# Fitting a nanobody to a lipoyl-binding domain

How does a binder grip a surface where oily side chains lie right beside charged and polar ones? Covering the former is favorable, but burying the latter costs energy unless their lost water is replaced by suitable partners. That is the problem on this bacterial lipoyl-binding domain-containing protein, where leucines and valines share a face with aspartate, glutamate and arginine.

The target sequence: MQNENELRKLNIDETIYETEVPDSFNKRWIPPDIRLVNAFIPGTVVEVKTTAGTVVKEGDVLLILDAMKMYNEITAPVSGTVDVVAVSAGERVEKNQLLVRLK

The starting nanobody (VHH), our first lead: QVQLQESGGGLVQAGGSLRLSCAASGSVDHDDVVTWYRQAPGKQREWVATMLEDDGIFYASSVEGRFTLSRDNAKNTVYLQMNSLKPEDTAVYYCNLFDDSDKYWGQGTQVTVSS

Here is the predicted structure of the unmutated complex.
Amino acid sequence: MQNENELRKLNIDETIYETEVPDSFNKRWIPPDIRLVNAFIPGTVVEVKTTAGTVVKEGDVLLILDAMKMYNEITAPVSGTVDVVAVSAGERVEKNQLLVRLK
Amino acid sequence: QVQLQESGGGLVQAGGSLRLSCAASGSVDHDDVVTWYRQAPGKQREWVATMLEDDGIFYASSVEGRFTLSRDNAKNTVYLQMNSLKPEDTAVYYCNLFDDSDKYWGQGTQVTVSS
Repeated sequence: MQNENELRKLNIDETIYETEVPDSFNKRWIPPDIRLVNAFIPGTVVEVKTTAGTVVKEGDVLLILDAMKMYNEITAPVSGTVDVVAVSAGERVEKNQLLVRLK
Repeated sequence: QVQLQESGGGLVQAGGSLRLSCAASGSVDHDDVVTWYRQAPGKQREWVATMLEDDGIFYASSVEGRFTLSRDNAKNTVYLQMNSLKPEDTAVYYCNLFDDSDKYWGQGTQVTVSS
């Protein structure tokens, strides 16, 4: 329908702002820091493959999440150094819970 | 080294509010990530909310819209404002601080929500 309204939404190298969002509580958040690695689904941490101080490249596997009977590799979204590992093997995690922060 | 002290728990009726505090003493640094967890009897520990040093904040879906994190840097204290409390929120609430290689835990504060 009105393509121009949706089309002028921002394309940011790291973050997509445009989405279909509820009116009341989202518009003004700070763009997500791409160095934040949060759980996109609930699950159980099977294995943590990194530690604070480790240099990683985009795509390196940081941990394995068991969700819906599948092992999901959680990877680094950018190159950087692991700053915080906020979870341990065996821990149940929820959607949006911080797993790893890079710096 | 960091020492954490939770406070503010208590007994409250459903629909009520409480404010929990997590006070940190010692060398609190820029790498600090403060996380609240809770654990009800017979259940696994559950993530509640996380605050980053740059005030990025994330909430579990079960509490989003009802709980609010804030920080008073002058007091090295993170607050968890809990509104519209439900009996399901009954638990011991723990704050945790992640520093580079170390985790610091408080001893927990009991929140009991009666119906």

Every structure and binding change here is a computational prediction, and none has been observed experimentally. Numbering runs sequentially along each chain, with no antibody scheme. Each variant is made from the current lead and compared with it.

## The three loops and the target's strands

Does L52D, in CDR2, improve recognition of the target? No, predicted recognition worsens. The binder's Leu52 rests against the target's Leu36, whereas with aspartate no reliable complex emerges. A charge is probably a poor neighbor for that leucine, and we keep the starting design.

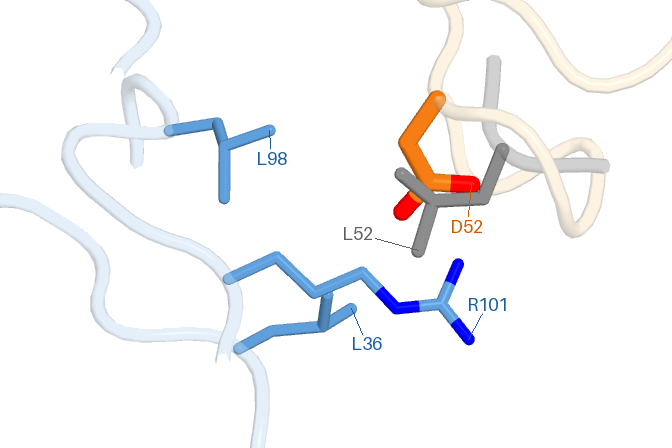
L52D near the target's Leu36, Leu98 and Arg101, with the old side chain gray, the new one orange and target residues blue. In every panel, a dashed line is a polar contact in that particular model; a bond that most other predictions lack is treated as absent in the text.

Does S101N, in CDR3, push affinity up or down? Neither direction, the prediction suggests. The binder's Ser101 has no consistent partner, while asparagine touches the target's Ala52 and hydrogen-bonds to its backbone. The added contact brings no clear benefit, so serine stays.

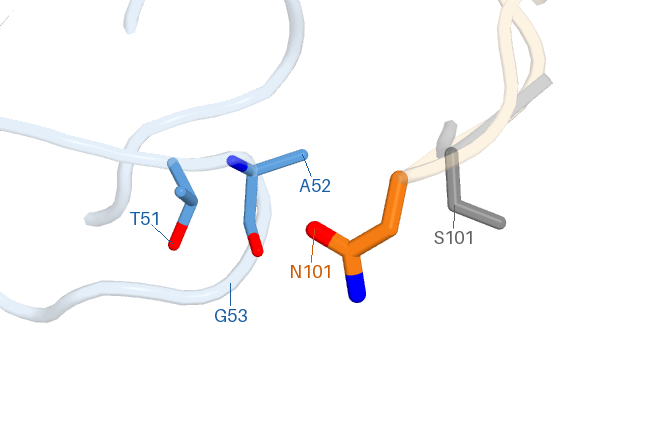
S101N beside the target's Thr51, Ala52 and Gly53.

With V33A in CDR1, would you expect a stronger or weaker binder? Weaker, by prediction. The binder's Val33 leans on the target's Val84, and the alanine variant finds no dependable pose. Removing two methyl groups plausibly leaves that hydrophobic contact underfilled.

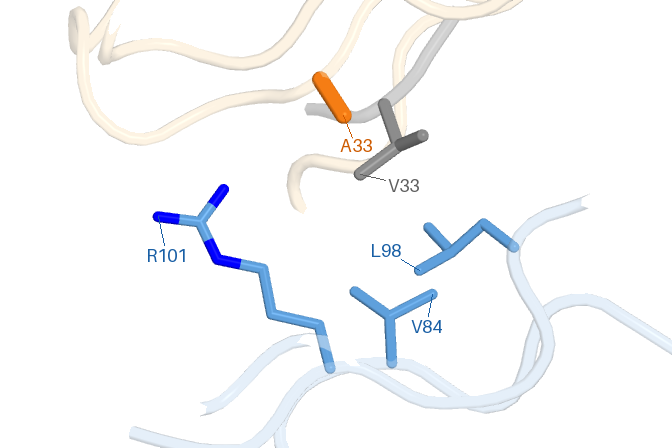
V33A with the target's Val84, Leu98 and Arg101.

Does D31N+F98M, spanning CDR1 and CDR3, improve recognition? No, predicted recognition is about the same. The binder's Asp31 makes a salt bridge and a backbone hydrogen bond with the target's Arg101, but also sits near the like-charged Asp83. Asparagine removes both attraction and repulsion, and only grazes Arg101. Methionine keeps Phe98's contacts with the target's Val85 and Ala86 but loses Val84. Gains and losses may cancel, and neither mutation is kept.

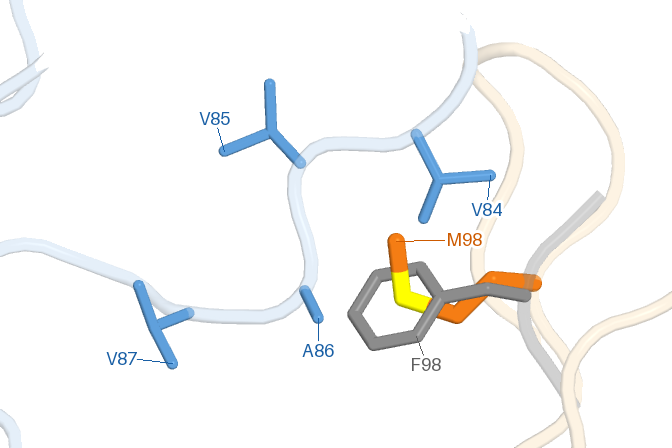
F98M against the target's Val84, Val85, Ala86 and Val87.

Which way does L52A+F98R move affinity? Up, by a large predicted margin. Where the binder's Leu52 touched only the target's Leu36, alanine touches Leu36 and Leu98 and makes a backbone hydrogen bond to Arg101. The smaller side chain may let CDR2 settle closer: the binder's Glu53 now reaches Leu36, and its Phe58 reaches Asn38.

In CDR3, Phe98 offered only packing, along the target's Val84, Val85 and Ala86. Arginine lies against Val84, Ala86 and Val87 while hydrogen-bonding to Ser88 and the Val85 backbone. Its hydrocarbon stem and polar tip seem well matched to this mixed surface. We cannot divide the credit between the mutations, and both enter the current lead.

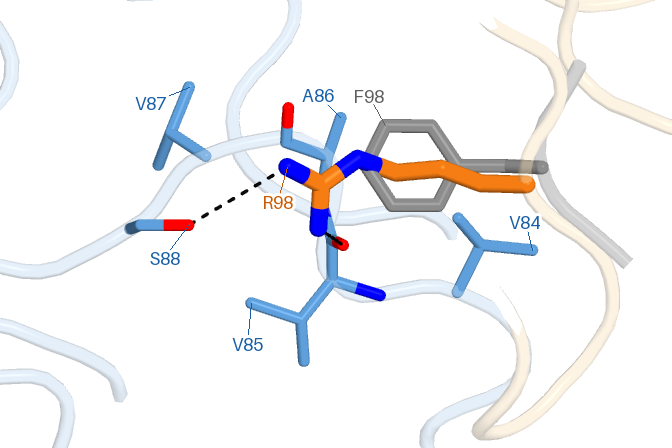
F98R alongside the target's stretch from Val84 to Ser88.

## CDR1 at Arg101, CDR2 at Leu36

Would D31Y+F58Y make a stronger or weaker binder? Much weaker, as modelled. In the current lead, Asp31 holds the target's Arg101 through a backbone hydrogen bond, and Phe58 in CDR2 covers the target's Leu36, Asn38 and Asn96. With two tyrosines there is no convincing pose, and this pair alone cannot tell us which is responsible.

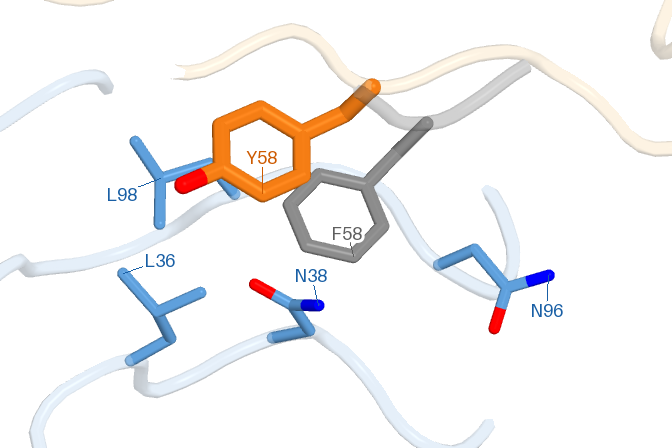
F58Y among the target's Leu36, Asn38, Asn96 and Leu98.

Does D31Y by itself improve recognition? No, predicted recognition worsens sharply. Tyrosine loses the bond to the target's Arg101 and finds no stable replacement. The binder's Asp32 now meets the target's Val84, close to the like-charged Asp83. Meanwhile the binder's Ala52 leaves the target's Leu36 and Leu98, and Glu53 also leaves Leu36. A bulky ring in CDR1 apparently unseats CDR2, which could suffice to explain the preceding result.

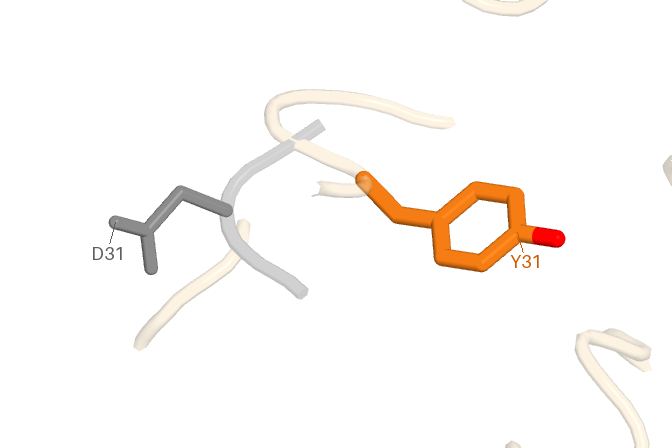
D31Y, with the old binder laid onto the new pose and no target residue close enough to draw.

Does D31Q send affinity up or down? Far down, in the prediction. Glutamine preserves the backbone bond to the target's Arg101, yet the binder's Ala52 and Glu53 lose the same leucine contacts. That bond alone is evidently insufficient. Length may matter, since the shorter asparagine was tolerated, although in the starting design and with a second mutation.

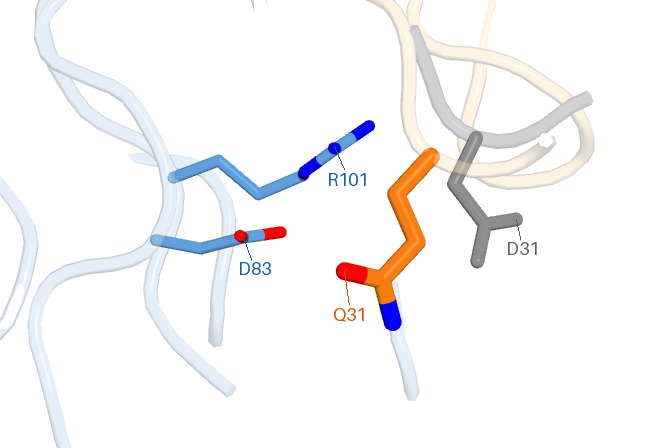
D31Q near the target's Asp83 and Arg101.

Would you call the F58D variant stronger or weaker? The prediction is much weaker. The binder's phenyl ring spans the target's Leu36, Asn38 and Asn96, and with aspartate no trustworthy arrangement is found. A small carboxylate probably cannot replace that broad cover, and it is costly to bury.

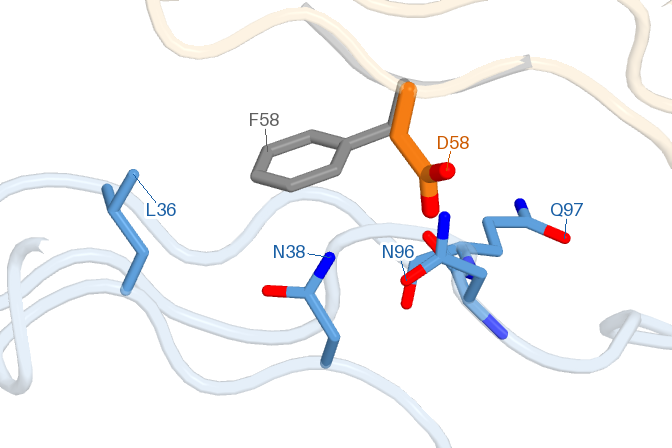
F58D laid onto the earlier design's pose, with the target's Leu36, Asn38, Asn96 and Gln97.

Does F58Y+S101W improve recognition? No, computed recognition falls steeply. One mutation adds a hydroxyl to the binder's ring over the target's Leu36. The other puts a large indole where the binder's serine just brushes the target's Ala52. Either could crowd the interface, but without a credible complex we cannot say which does.

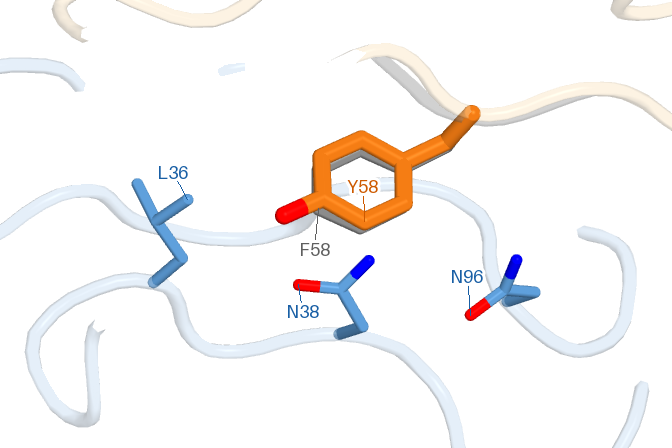
F58Y from this pair, laid onto the earlier design's pose beside the target's Leu36, Asn38 and Asn96.

Where does V33L+F58Y take affinity? Well down, by prediction, with no settled pose. The binder's Val33 touches both Val84 and Leu98 of the target in the current lead, and leucine may be too long for that space. Tyrosine again replaces the ring over Leu36. It has now appeared in three unfavorable pairs, but never alone, so its own effect is unresolved.

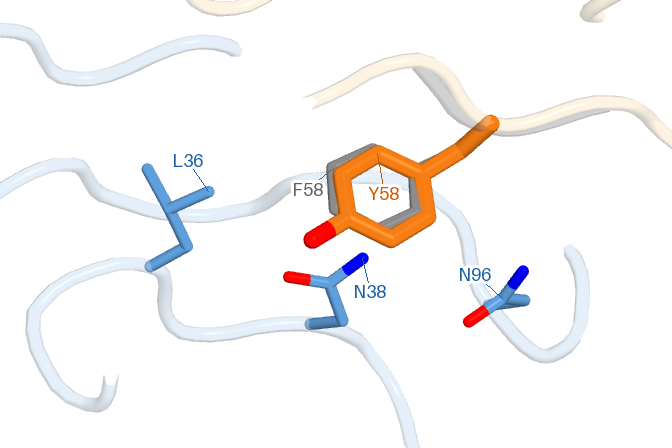
F58Y from this pair, placed on the earlier design's pose near the target's Leu36, Asn38 and Asn96.

Is T50I+A52R, both in CDR2, a stronger or weaker binder? Far weaker in the model, which cannot place it reliably. The binder's Thr50 and Ala52 both rest on the target's Leu98, and Ala52 also meets Leu36 and Arg101. Both replacements add bulk, and arginine would bring a positive charge near Arg101. Crowding or repulsion is plausible, though neither mutation is isolated.

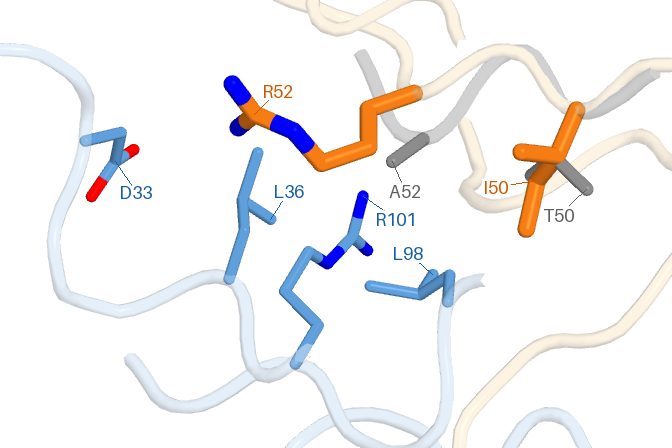
T50I+A52R laid onto the earlier design's pose, with the target's Asp33, Leu36, Leu98 and Arg101.

## CDR3 near Ala52 and Asp83, CDR1 near Val84 and Arg101

Does S101T improve recognition? No, predicted recognition worsens. Threonine gives up the binder's faint contact with the target's Ala52, and the binder's Asp100 is no longer close to the target's Asp83. Separating like charges ought to help, so the contacts do not readily explain this result.

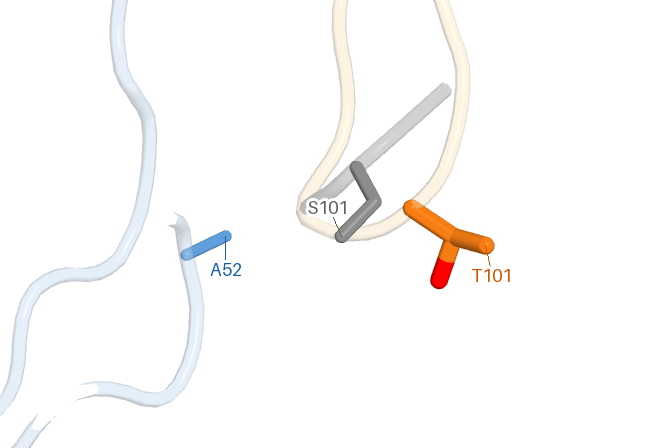
S101T next to the target's Ala52.

Does V33D+Y59W raise or lower affinity? It lowers predicted affinity greatly, leaving no well-defined complex. Aspartate puts a charge where the binder's valine meets the target's Val84 and Leu98. Tryptophan enlarges a CDR2 residue that only skims the target's Asn96. The buried charge is the likelier culprit on chemical grounds, but the pair cannot establish that.

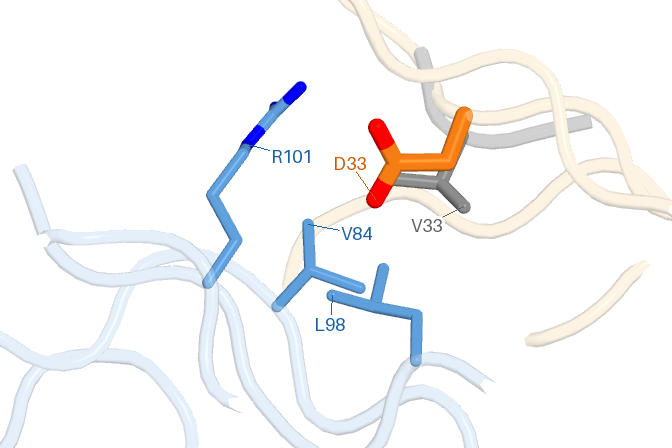
V33D laid onto the earlier design's pose, among the target's Val84, Leu98 and Arg101.

Would D100Y give a stronger or weaker binder? Much weaker, according to the prediction. The binder's Asp100 lies near the target's Asp83, so tyrosine removes an apparent repulsion, yet no reliable pose remains. Perhaps the ring does not fit, or aspartate helps shape CDR3. An awkward-looking charge pair does not guarantee an easy gain.

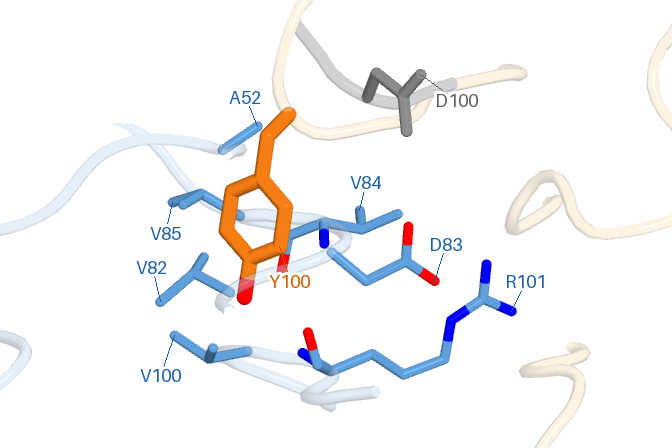
D100Y laid onto the earlier design's pose, near target residues including Asp83, Val84 and Arg101.

Does D31K improve recognition? No, modelled recognition is far worse. Lysine retains the backbone bond to the target's Arg101, and the binder's Asp55 gains a salt bridge to Arg101 and contact with Leu36, though near the target's like-charged Asp33. However, the binder's Ala52 and Glu53 again lose their leucine contacts. Aromatic, neutral and positive replacements at position 31 all share this loss, suggesting that larger side chains there disturb the seating of CDR2.

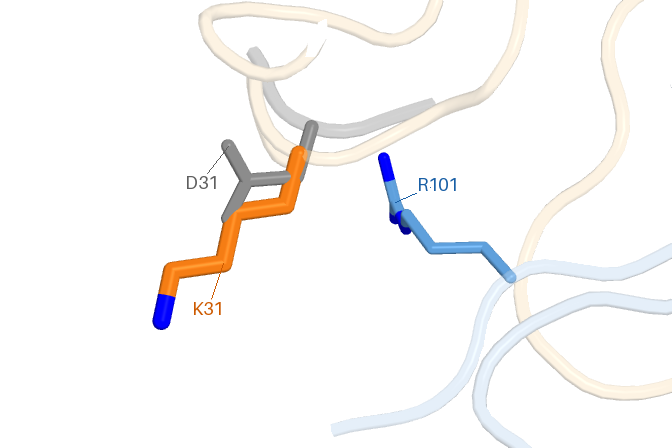
D31K beside the target's Arg101.

Does S101N, made in the current lead, push affinity up or down? Up, the prediction says. Where the binder's serine hardly reaches the target's Ala52, asparagine packs against it, hydrogen-bonds to its backbone and makes another hydrogen bond to Thr51. That second bond was absent when this mutation made little difference in the starting design. L52A+F98R may have positioned CDR3 so that the amide can engage both partners. S101N joins the current lead.

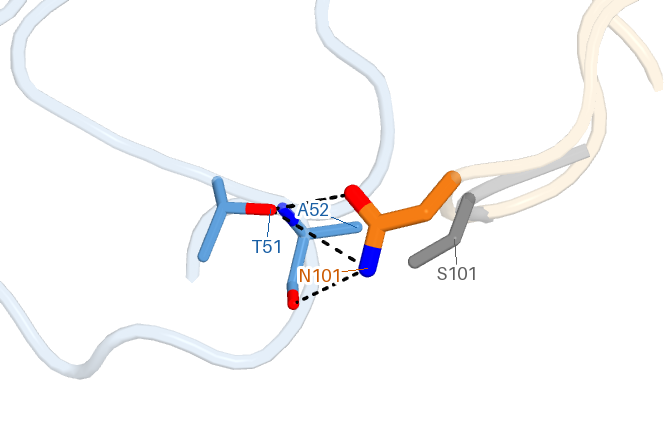
S101N with the target's Thr51 and Ala52.

Is the V33P variant stronger or weaker? Far weaker, as computed, and without a dependable pose. Proline is close to valine in size, but its ring restricts the backbone and removes an amide hydrogen. It probably cannot reproduce the fit of the binder's Val33 against the target's Val84 and Leu98.

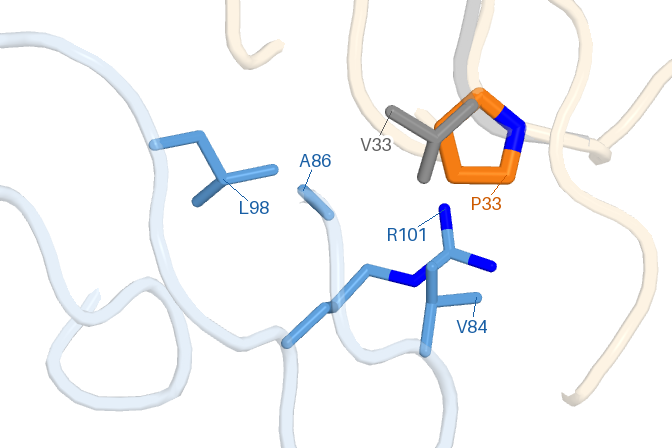
V33P laid onto the earlier design's pose, with the target's Val84, Ala86, Leu98 and Arg101.

Does V33Q improve recognition? No, predicted recognition drops sharply, and the complex is again uncertain. Glutamine brings a longer, polar side chain to the target's Val84 and Leu98. Every replacement tried at the binder's position 33, alone or paired, fares worse, suggesting that both valine's shape and its hydrophobicity matter.

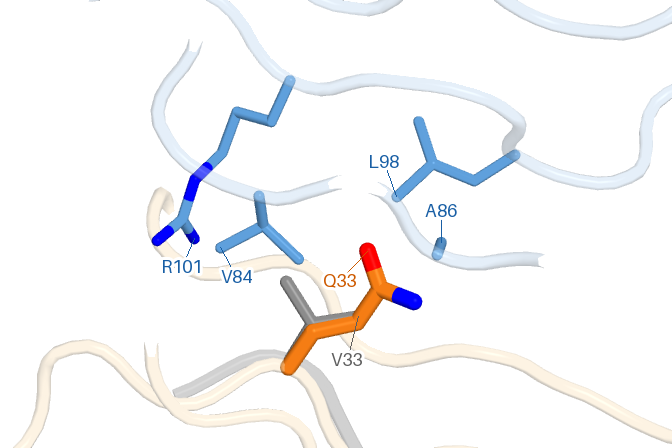
V33Q placed on the earlier design's pose, beside the target's Val84, Ala86, Leu98 and Arg101.

## What this surface asks of a binder

The best design carries L52A+F98R+S101N. It has a confidently modelled interface and is predicted to bind far better than the start.

Its sequence: QVQLQESGGGLVQAGGSLRLSCAASGSVDHDDVVTWYRQAPGKQREWVATMAEDDGIFYASSVEGRFTLSRDNAKNTVYLQMNSLKPEDTAVYYCNLRDDNDKYWGQGTQVTVSS

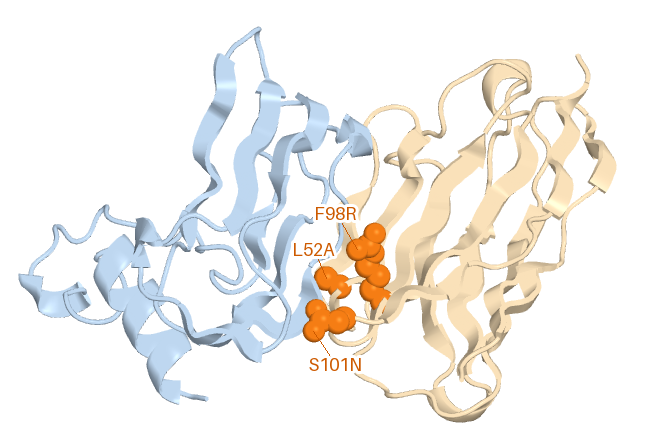
The final complex, with the target pale blue, the binder pale orange and side chains that differ from the start as orange spheres.

The predictions favor close, nonpolar cover for the target's Leu36, Val84 and Leu98. The binder supplies it with valine at 33, a small alanine at 52 and a phenyl ring at 58, supported by Thr50. A short residue at 31, aspartate in the best design, seems to preserve this packing. The binder's framework contributes too, with Trp47 against the target's Glu94, Asn96 and Gln97, and Tyr37 bonded to Glu91, though neither was varied.

In CDR3, the predictions favor side chains that both pack and hydrogen-bond. Arginine at 98, favored together with Ala52, follows the target from Val85 to Ser88. In that setting, asparagine at 101 engages the target's Thr51 and Ala52.

They argue against larger residues at the binder's position 31, departures from valine at 33, aspartate at 52 or 58, tyrosine at 100 and threonine at 101. Above all, they disfavor changes that pull CDR2 off the target's leucines, even when a new salt bridge appears in exchange.